# Fitting a helical minibinder to a cupin surface

A loop proline, flanked by a lysine and a phenylalanine, draws side chains from both binder helices onto this target, a cupin domain-containing protein. All structures and binding outcomes here are computed predictions, not measurements.

Target: MHITRLADAKPFDPPGHRGVGPVRLQGGETAPTEGITVALSHYLPGGQAEMAPQPAETVYVVVAGELVVISEGTEETLRLYDSAHFTAGTLRQVTNRTQLPASILVIRPTGG

Starting binder: MLTKKEKEIQKLIRIIKATTKAINDLSIILYNFIKNGNGDDEEIVKKYIKLIEEALDYLIKYLYKLYKALK

In silico complex, binder last:
């Protein structure tokens, strides 16, 4: 069992993200995993991930606030505990259109 | 039953509280990142300082809105 405390989670800077603070919970150098990585991304109001392909099969789970996801010609608002699944290469944009911070878990395979 | 003004004040307080929590969380993450010897990663440090600055500006904006609503 390996525990990553949130305060010790390492930040990283994915390209095409503005007003977004992602941290690695599991699957980084200090918390290596065999098949699953988990990040927690904080979106300030107006924060955005630009339209870009998912690097691997991806699941989002909203854990605070709400986020708008645009993918495959549709726009969906994800609220607390809503989740979304994306195949690798699926284009998506994510935006916090609210006045409250929002957060998602981002779950991907290792090496994706 | 809440008035329009009381509903607005409750919304402002909720925004202020959530933004304060985000600032605290981001600040602790940045502090620990630097404390653990990663302070030479200038891109990450600058990004998190900028995120905290944006959140602080947002907090100040909503503090003034709360003041105006209470006045």
């Amino acid at each position: 069992m390996h525990i990553t405390r949130l305060a010790d989670a390492k930040p990283f800077d994915p390209p095409g993200h503005r007003g977004v603070g992602p941290v690695r919970l599991q699957g980084g150098e200090t918390a290596p995993t065999e098949g699953i990585t988990v990040a927690l991304s904080h979106y300030l109001p107006g924060g955005q991930a630009e339209m870009a392909p998912q690097p691997a099969e991806t699941v989002y789970v909203v854990v605070a606030g709400e986020l708008v996801v645009i993918s495959e010609g549709t726009e969906e608002t994800l609220r607390l505990y809503d989740s979304a699944h994306f195949t690798a290469g699926t284009l998506r944009q994510v935006t916090n259109r609210t006045q409250l911070p929002a957060s998602i878990l981002v779950i991907r395979p290792t090496g994706g | 039953m809440l008035t329009k003004k009381e509903k607005e004040i409750q919304k402002l307080i909720r925004i202020i509280k959530a933004t304060t929590k985000a600032i605290n969380d981001l600040s602790i993450i940045l502090y620990n990142f630097i404390k653990n010897g990663n302070g030479d990663d200038e891109e990450i440090v600058k990004k998190y300082i900028k995120l905290i600055e944006e959140a602080l500006d947002y907090l100040i904006k909503y503090l003034y809105k709360l003041y105006k609503a209470l006045k």

That proline is target Pro11. The binder's helix 1 runs from target Gln99–Pro101 to Ala7, and helix 2 returns from Asp13 past Leu44 to Gln99. All mutations are in the binder, and each step is compared with the current lead, initially the starting design.

## Asn32Lys and Tyr58Val

With Asn32Lys and Tyr58Val in the sequence, predicted affinity is about unchanged. Asn32 hydrogen-bonds to the backbone of target Ala7, and Tyr58 to that of target Gln99. The variant cannot be placed reliably, so its new contacts are unknown. The starting design stays.

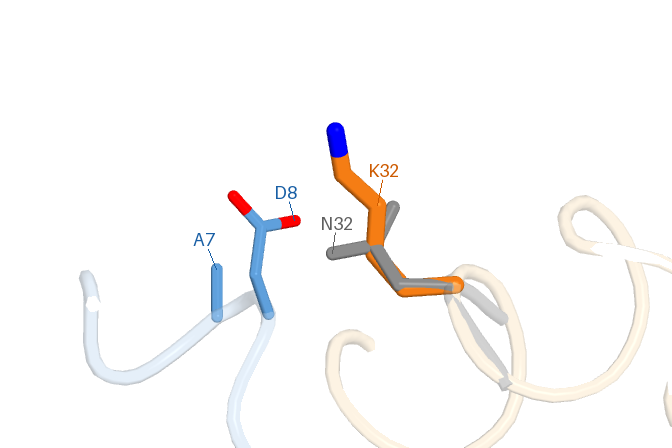
Asn32Lys beside target Ala7 and Asp8, with the old side chain gray, the new one orange and target residues blue. These views use one predicted model apiece and draw its polar contacts as dashes; the text counts only contacts that most of the models share.

## Lys11Met, Arg14Ala, Ile15Leu and Phe33Ile

The predicted effect of Lys11Met, Arg14Ala, Ile15Leu and Phe33Ile on binding is negative. The first three original residues engage target Gln99 and Leu100, while Phe33 rests on target Pro11. Methionine cannot replace lysine's hydrogen bond and alanine has little reach, but without a dependable pose these remain possible explanations.

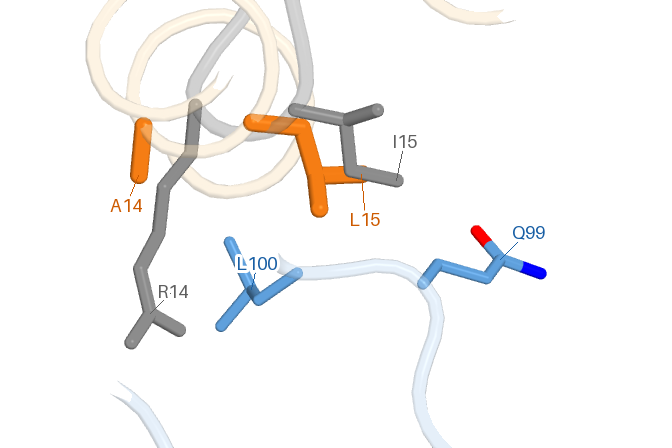
Ile15Leu and Arg14Ala near target Gln99 and Leu100.

## Ala22Gln and Ala55Leu

Swapping in Ala22Gln and Ala55Leu gives a stronger predicted binder. On helix 1, Ala22 reaches only target Pro101; glutamine adds target Leu44 and a hydrogen bond to the Tyr43 backbone. On helix 2, Leu55 keeps alanine's contact with target Leu44, which binder Leu51 now joins. The larger side chains probably fill spare room. This becomes the current lead.

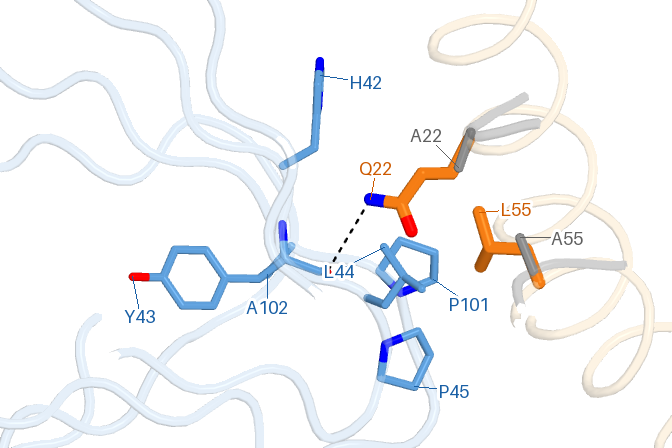
Ala22Gln and Ala55Leu around target Tyr43, Leu44 and Pro101.

## Asn32Val, Phe33Met, Asn36Gly and Asn38Arg

Once Asn32Val, Phe33Met, Asn36Gly and Asn38Arg are in, expected affinity is lower. Valine still touches target Ala7 but cannot form asparagine's hydrogen bond, and Met33 keeps target Pro11 while losing Lys10. Positions 36 and 38 are marginal to the interface, so the first two mutations are the likelier causes.

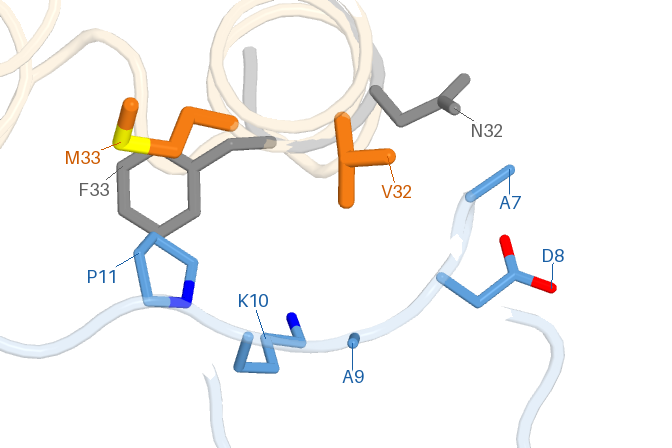
Asn32Val and Phe33Met along target Ala7 to Pro11.

## Gln22Met and Tyr48Phe

The modelled effect of Gln22Met and Tyr48Phe is positive. Met22 gives up the hydrogen bond to target Tyr43 and lies against His42 and Pro101. Phe48 loses tyrosine's bond to the target Pro22 backbone, keeps Pro11 and Gly21, and adds Val23. Binder Ile29 also gains target Leu6 and Ala7. Nonpolar packing apparently outweighs two hydrogen bonds, and both mutations carry forward.

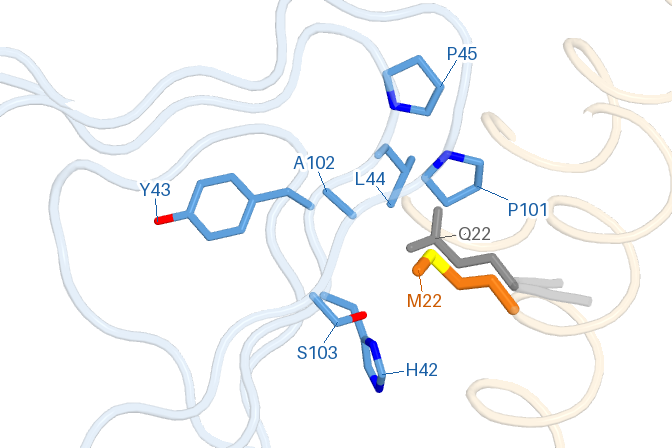
Gln22Met among target His42, Tyr43, Leu44 and Pro101.

## Ile15Val and Phe48Leu

Ile15Val and Phe48Leu leave a much weaker predicted binder. The shorter Val15 keeps target Leu100 but loses Gln99. Leu48 holds only target Pro11, dropping Gly21 and Val23, which suggests that it cannot span the patch as a flat ring does.

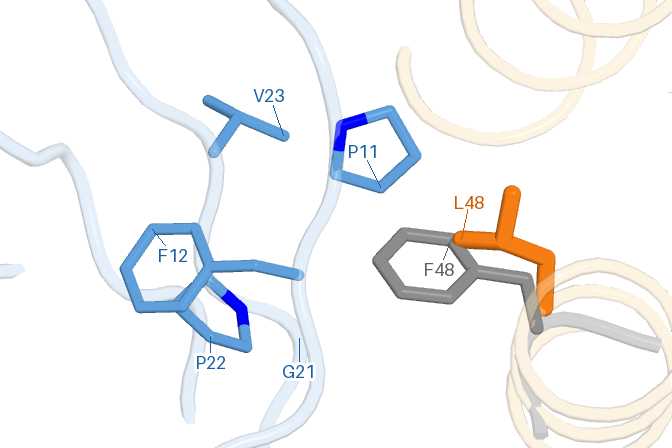
Phe48Leu facing target Pro11, Gly21 and Val23.

## Ile44Leu and Phe48Leu

With Ile44Leu and Phe48Leu, computed affinity falls. Binder Leu44 keeps target Pro11 and Phe12 but loses Asp13, and Leu48 again reaches only Pro11. Helix 1 also loses target His42 and Leu6, as in the previous step, so the shared mutation may affect how the whole binder sits.

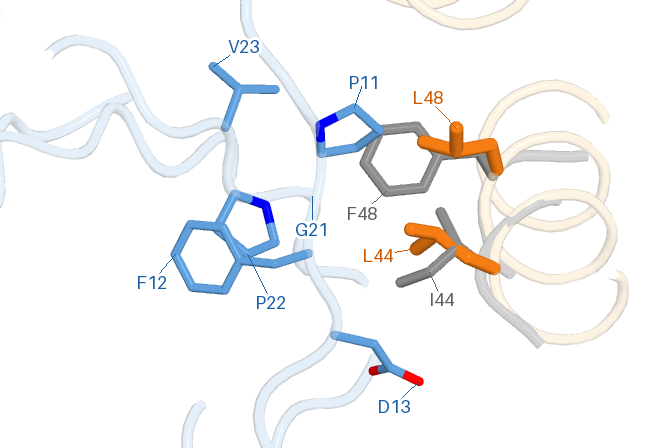
Ile44Leu and Phe48Leu near target Pro11, Phe12 and Asp13.

## Ile15Tyr and Leu51Ser

The predicted effect of Ile15Tyr and Leu51Ser is strongly negative. Tyr15 retains isoleucine's partners, target Gln99 and Leu100, though binder Lys11 and Tyr58 lose their hydrogen bonds to Gln99. Small, polar Ser51 keeps target Leu44 but no longer covers Gly19 and Val20. Crowding at one site and a gap at the other could both contribute.

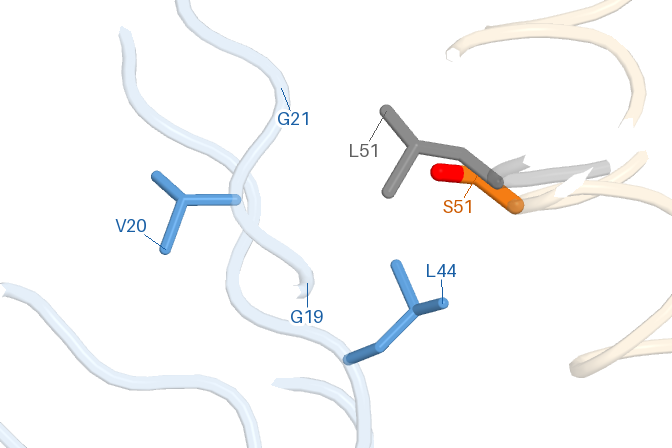
Leu51Ser beside target Gly19, Val20 and Leu44.

## Gln10Arg, Arg14Lys, Glu43Lys and Lys61Tyr

Introducing Gln10Arg, Arg14Lys, Glu43Lys and Lys61Tyr strengthens predicted binding. Glu43 puts a negative charge near target Asp13, whereas Lys43 forms a salt bridge with it. Lys14 settles against target Leu100, which arginine only grazes in the current lead. Positions 10 and 61 make no lasting contact. Relieving repulsion is a plausible explanation, though untested alone, and all four are kept.

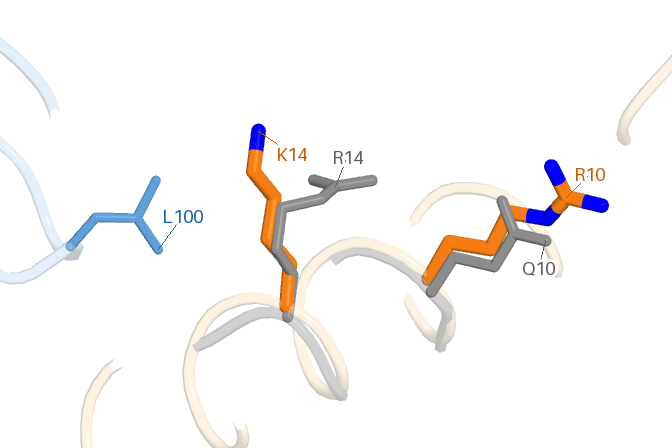
Arg14Lys and Gln10Arg, with target Leu100.

## Lys43Phe, Lys47Met, Phe48Leu and Glu54Leu

Once Lys43Phe, Lys47Met, Phe48Leu and Glu54Leu are in, expected affinity is far lower. Both salt bridges to target Asp13 disappear, along with Lys47's hydrogen bond to the target Val20 backbone. Phe43 now lies against that aspartate, likely a poor match for its charge, and Met47 touches target Pro14. Leu48 again covers only target Pro11, while Leu54 simply keeps glutamate's contact with target Leu44.

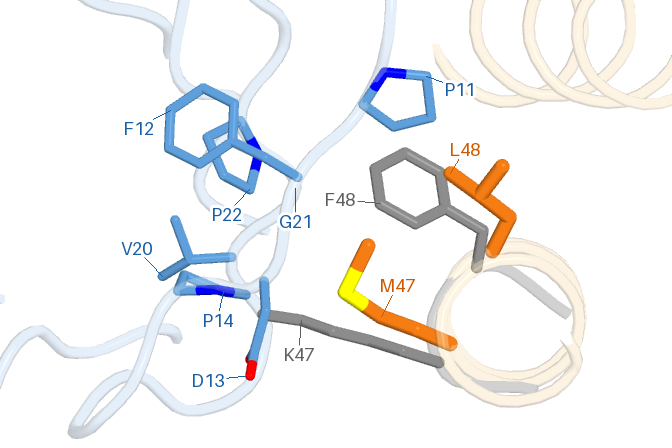
Lys47Met and Phe48Leu near target Pro11, Asp13, Pro14 and Val20.

## Leu55Ile and Tyr58Leu

The computed effect of Leu55Ile and Tyr58Leu on binding is sharply negative. Ile55 still meets target Leu44. Leu58 keeps target Pro45 but loses both the packing and the hydrogen bond at Gln99. Tyr58Val was part of a neutral step earlier, albeit with an uncertain pose, so losing tyrosine may not be the whole explanation.

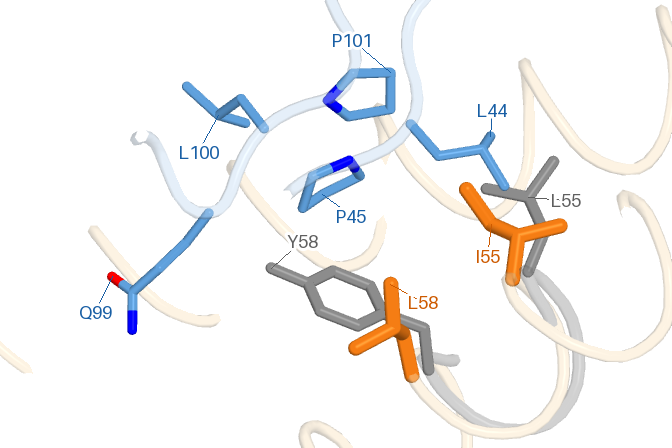
Tyr58Leu and Leu55Ile beside target Leu44, Pro45 and Gln99.

## Ile15Tyr, Ile28Thr, Phe33Lys and Leu51Gln

Swapping in Ile15Tyr, Ile28Thr, Phe33Lys and Leu51Gln makes a far weaker predicted binder. The original residues cover target Leu100, Ala7, Pro11 and Val20, respectively. Every replacement adds polarity against these nonpolar partners, a plausible cost, but no trustworthy pose emerges to show it.

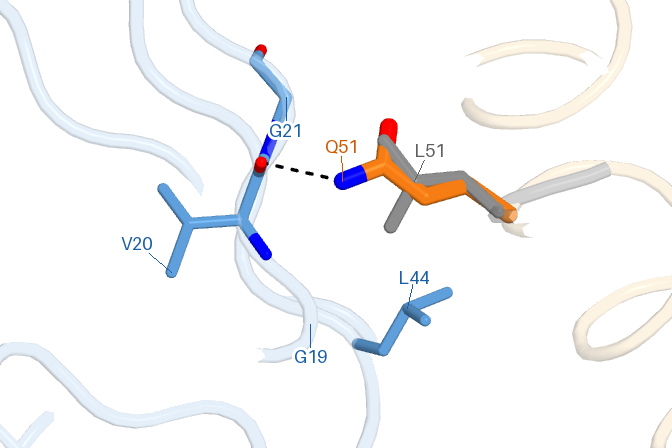
Leu51Gln near target Gly19, Val20 and Leu44.

## Tyr31Lys, Ile49Thr, Tyr62His and Lys71Gln

With Tyr31Lys, Ile49Thr, Tyr62His and Lys71Gln, predicted affinity is higher. Only Tyr62 has a steady target contact, a hydrogen bond to Gln99, and histidine hardly reaches that residue. Binder Phe48 gains target Pro22, but Lys43 loses its salt bridge. The contacts do not explain the improvement. This variant becomes the current lead.

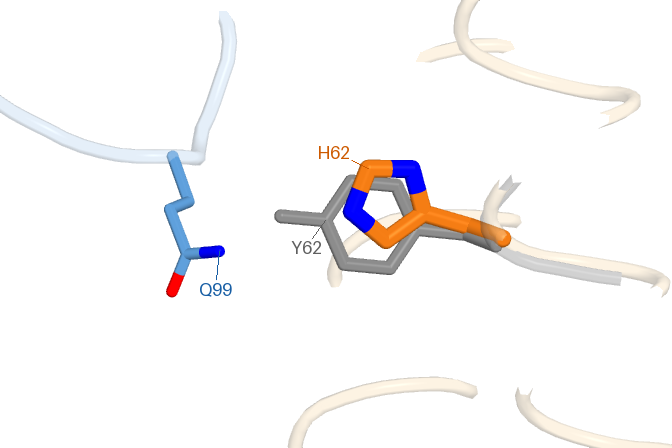
Tyr62His next to target Gln99.

## Met22Gln and Leu63Gln

The expected effect of Met22Gln and Leu63Gln is strongly negative. Met22 rests on target His42 and Pro101, while Leu63 has no regular target partner. The variant's pose is unreliable. Glutamine at 22 appeared in an earlier lead, so Leu63Gln may contribute, perhaps by disturbing the binder's own fold.

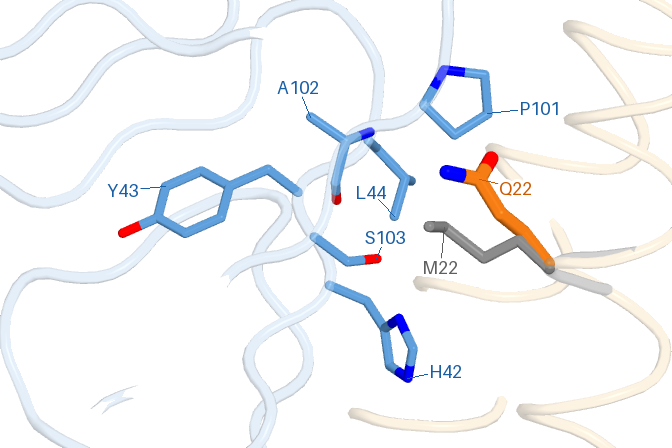
Met22Gln, with the variant overlaid on the current lead's pose, near target His42 and Pro101.

## Ala18Gly and Met22Gln

Ala18Gly and Met22Gln leave a weaker modelled binder. Gly18 nearly loses alanine's contact with target Pro101, and glycine tends to destabilize helices. Gln22 regains the hydrogen bond to target Tyr43 but gives up His42, and binder Ile29 loses target Leu6 and Ala7. This fits a preference for methionine without isolating it.

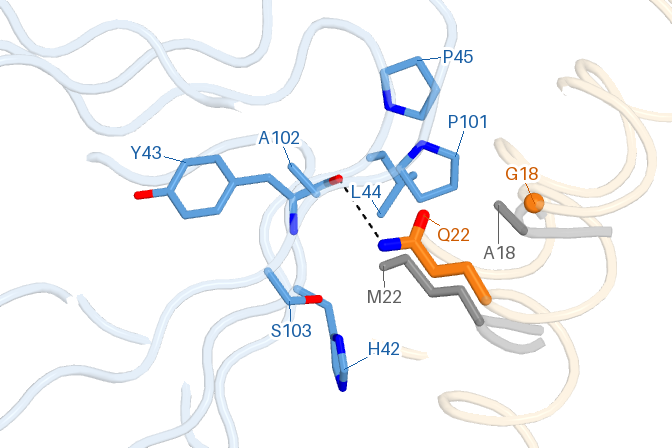
Met22Gln and Ala18Gly around target His42, Tyr43 and Pro101.

## Ala18Val and Thr19Ile

Once Ala18Val and Thr19Ile are in, computed affinity drops steeply. Both new side chains press on target Pro101, which Thr19 only brushes. Meanwhile binder Ile15 and Tyr58 lose interactions with target Gln99, and Leu26 loses target His42. The added bulk may wedge the binder away from its neighboring contacts.

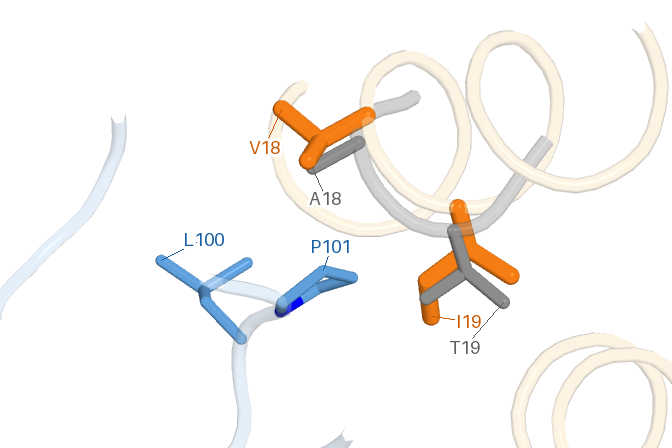
Ala18Val and Thr19Ile by target Leu100 and Pro101.

## Lys14Ile, Ile28Met, Ile44Ala and Leu55Tyr

The predicted effect of Lys14Ile, Ile28Met, Ile44Ala and Leu55Tyr is heavily negative. The original residues touch target Leu100, Ala7, Pro11–Asp13 and Leu44, respectively. Alanine may leave a gap and tyrosine may be too large, but the pose is too uncertain to tell.

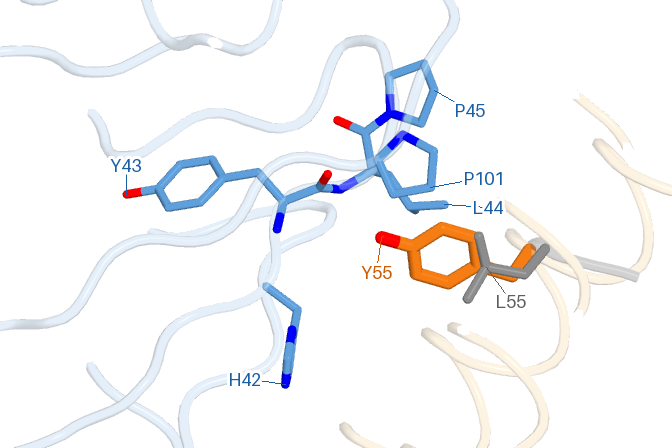
Leu55Tyr near target His42, Leu44 and Pro45.

## The resulting design

The best design is the lead established by Tyr31Lys, Ile49Thr, Tyr62His and Lys71Gln. It also carries Gln10Arg, Arg14Lys, Ala22Met, Glu43Lys, Tyr48Phe, Ala55Leu and Lys61Tyr. Its interface is modelled with confidence, and it is predicted to bind far better than the start.

Final binder: MLTKKEKEIRKLIKIIKATTKMINDLSIILKNFIKNGNGDDEKIVKKFTKLIEELLDYLIYHLYKLYKALQ

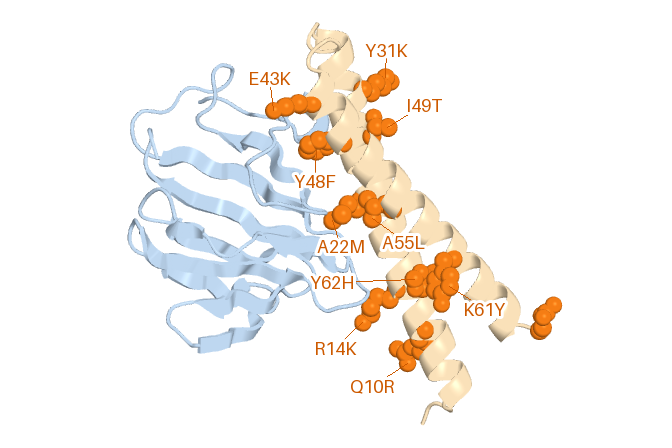
The final complex, with the target pale blue, the binder pale orange and side chains that differ from the start as orange spheres.

## What this target wants

Since mutations always come in groups, individual preferences are inferences. The predictions favor nonpolar coverage of target Pro11 by binder Ile29, Phe33, Ile44 and Phe48, with an aromatic ring at 48 to reach the adjacent strand. They favor leucines at binder 51 and 55 against target Leu44, and Met22 over target His42 and Pro101, with a small alanine at 18 and Ile15 beside target Leu100.

Polar groups belong where they have partners: binder Lys47 at target Asp13, Asn32 at Ala7 and Asp8, and Lys11 and Tyr58 at Gln99. At binder 43, avoiding a negative charge may matter more than keeping a salt bridge. The predictions also discourage leucine at 48, polar residues at 51, extra bulk at 18 and 19, and replacing the lysines near target Asp13 with hydrophobic side chains.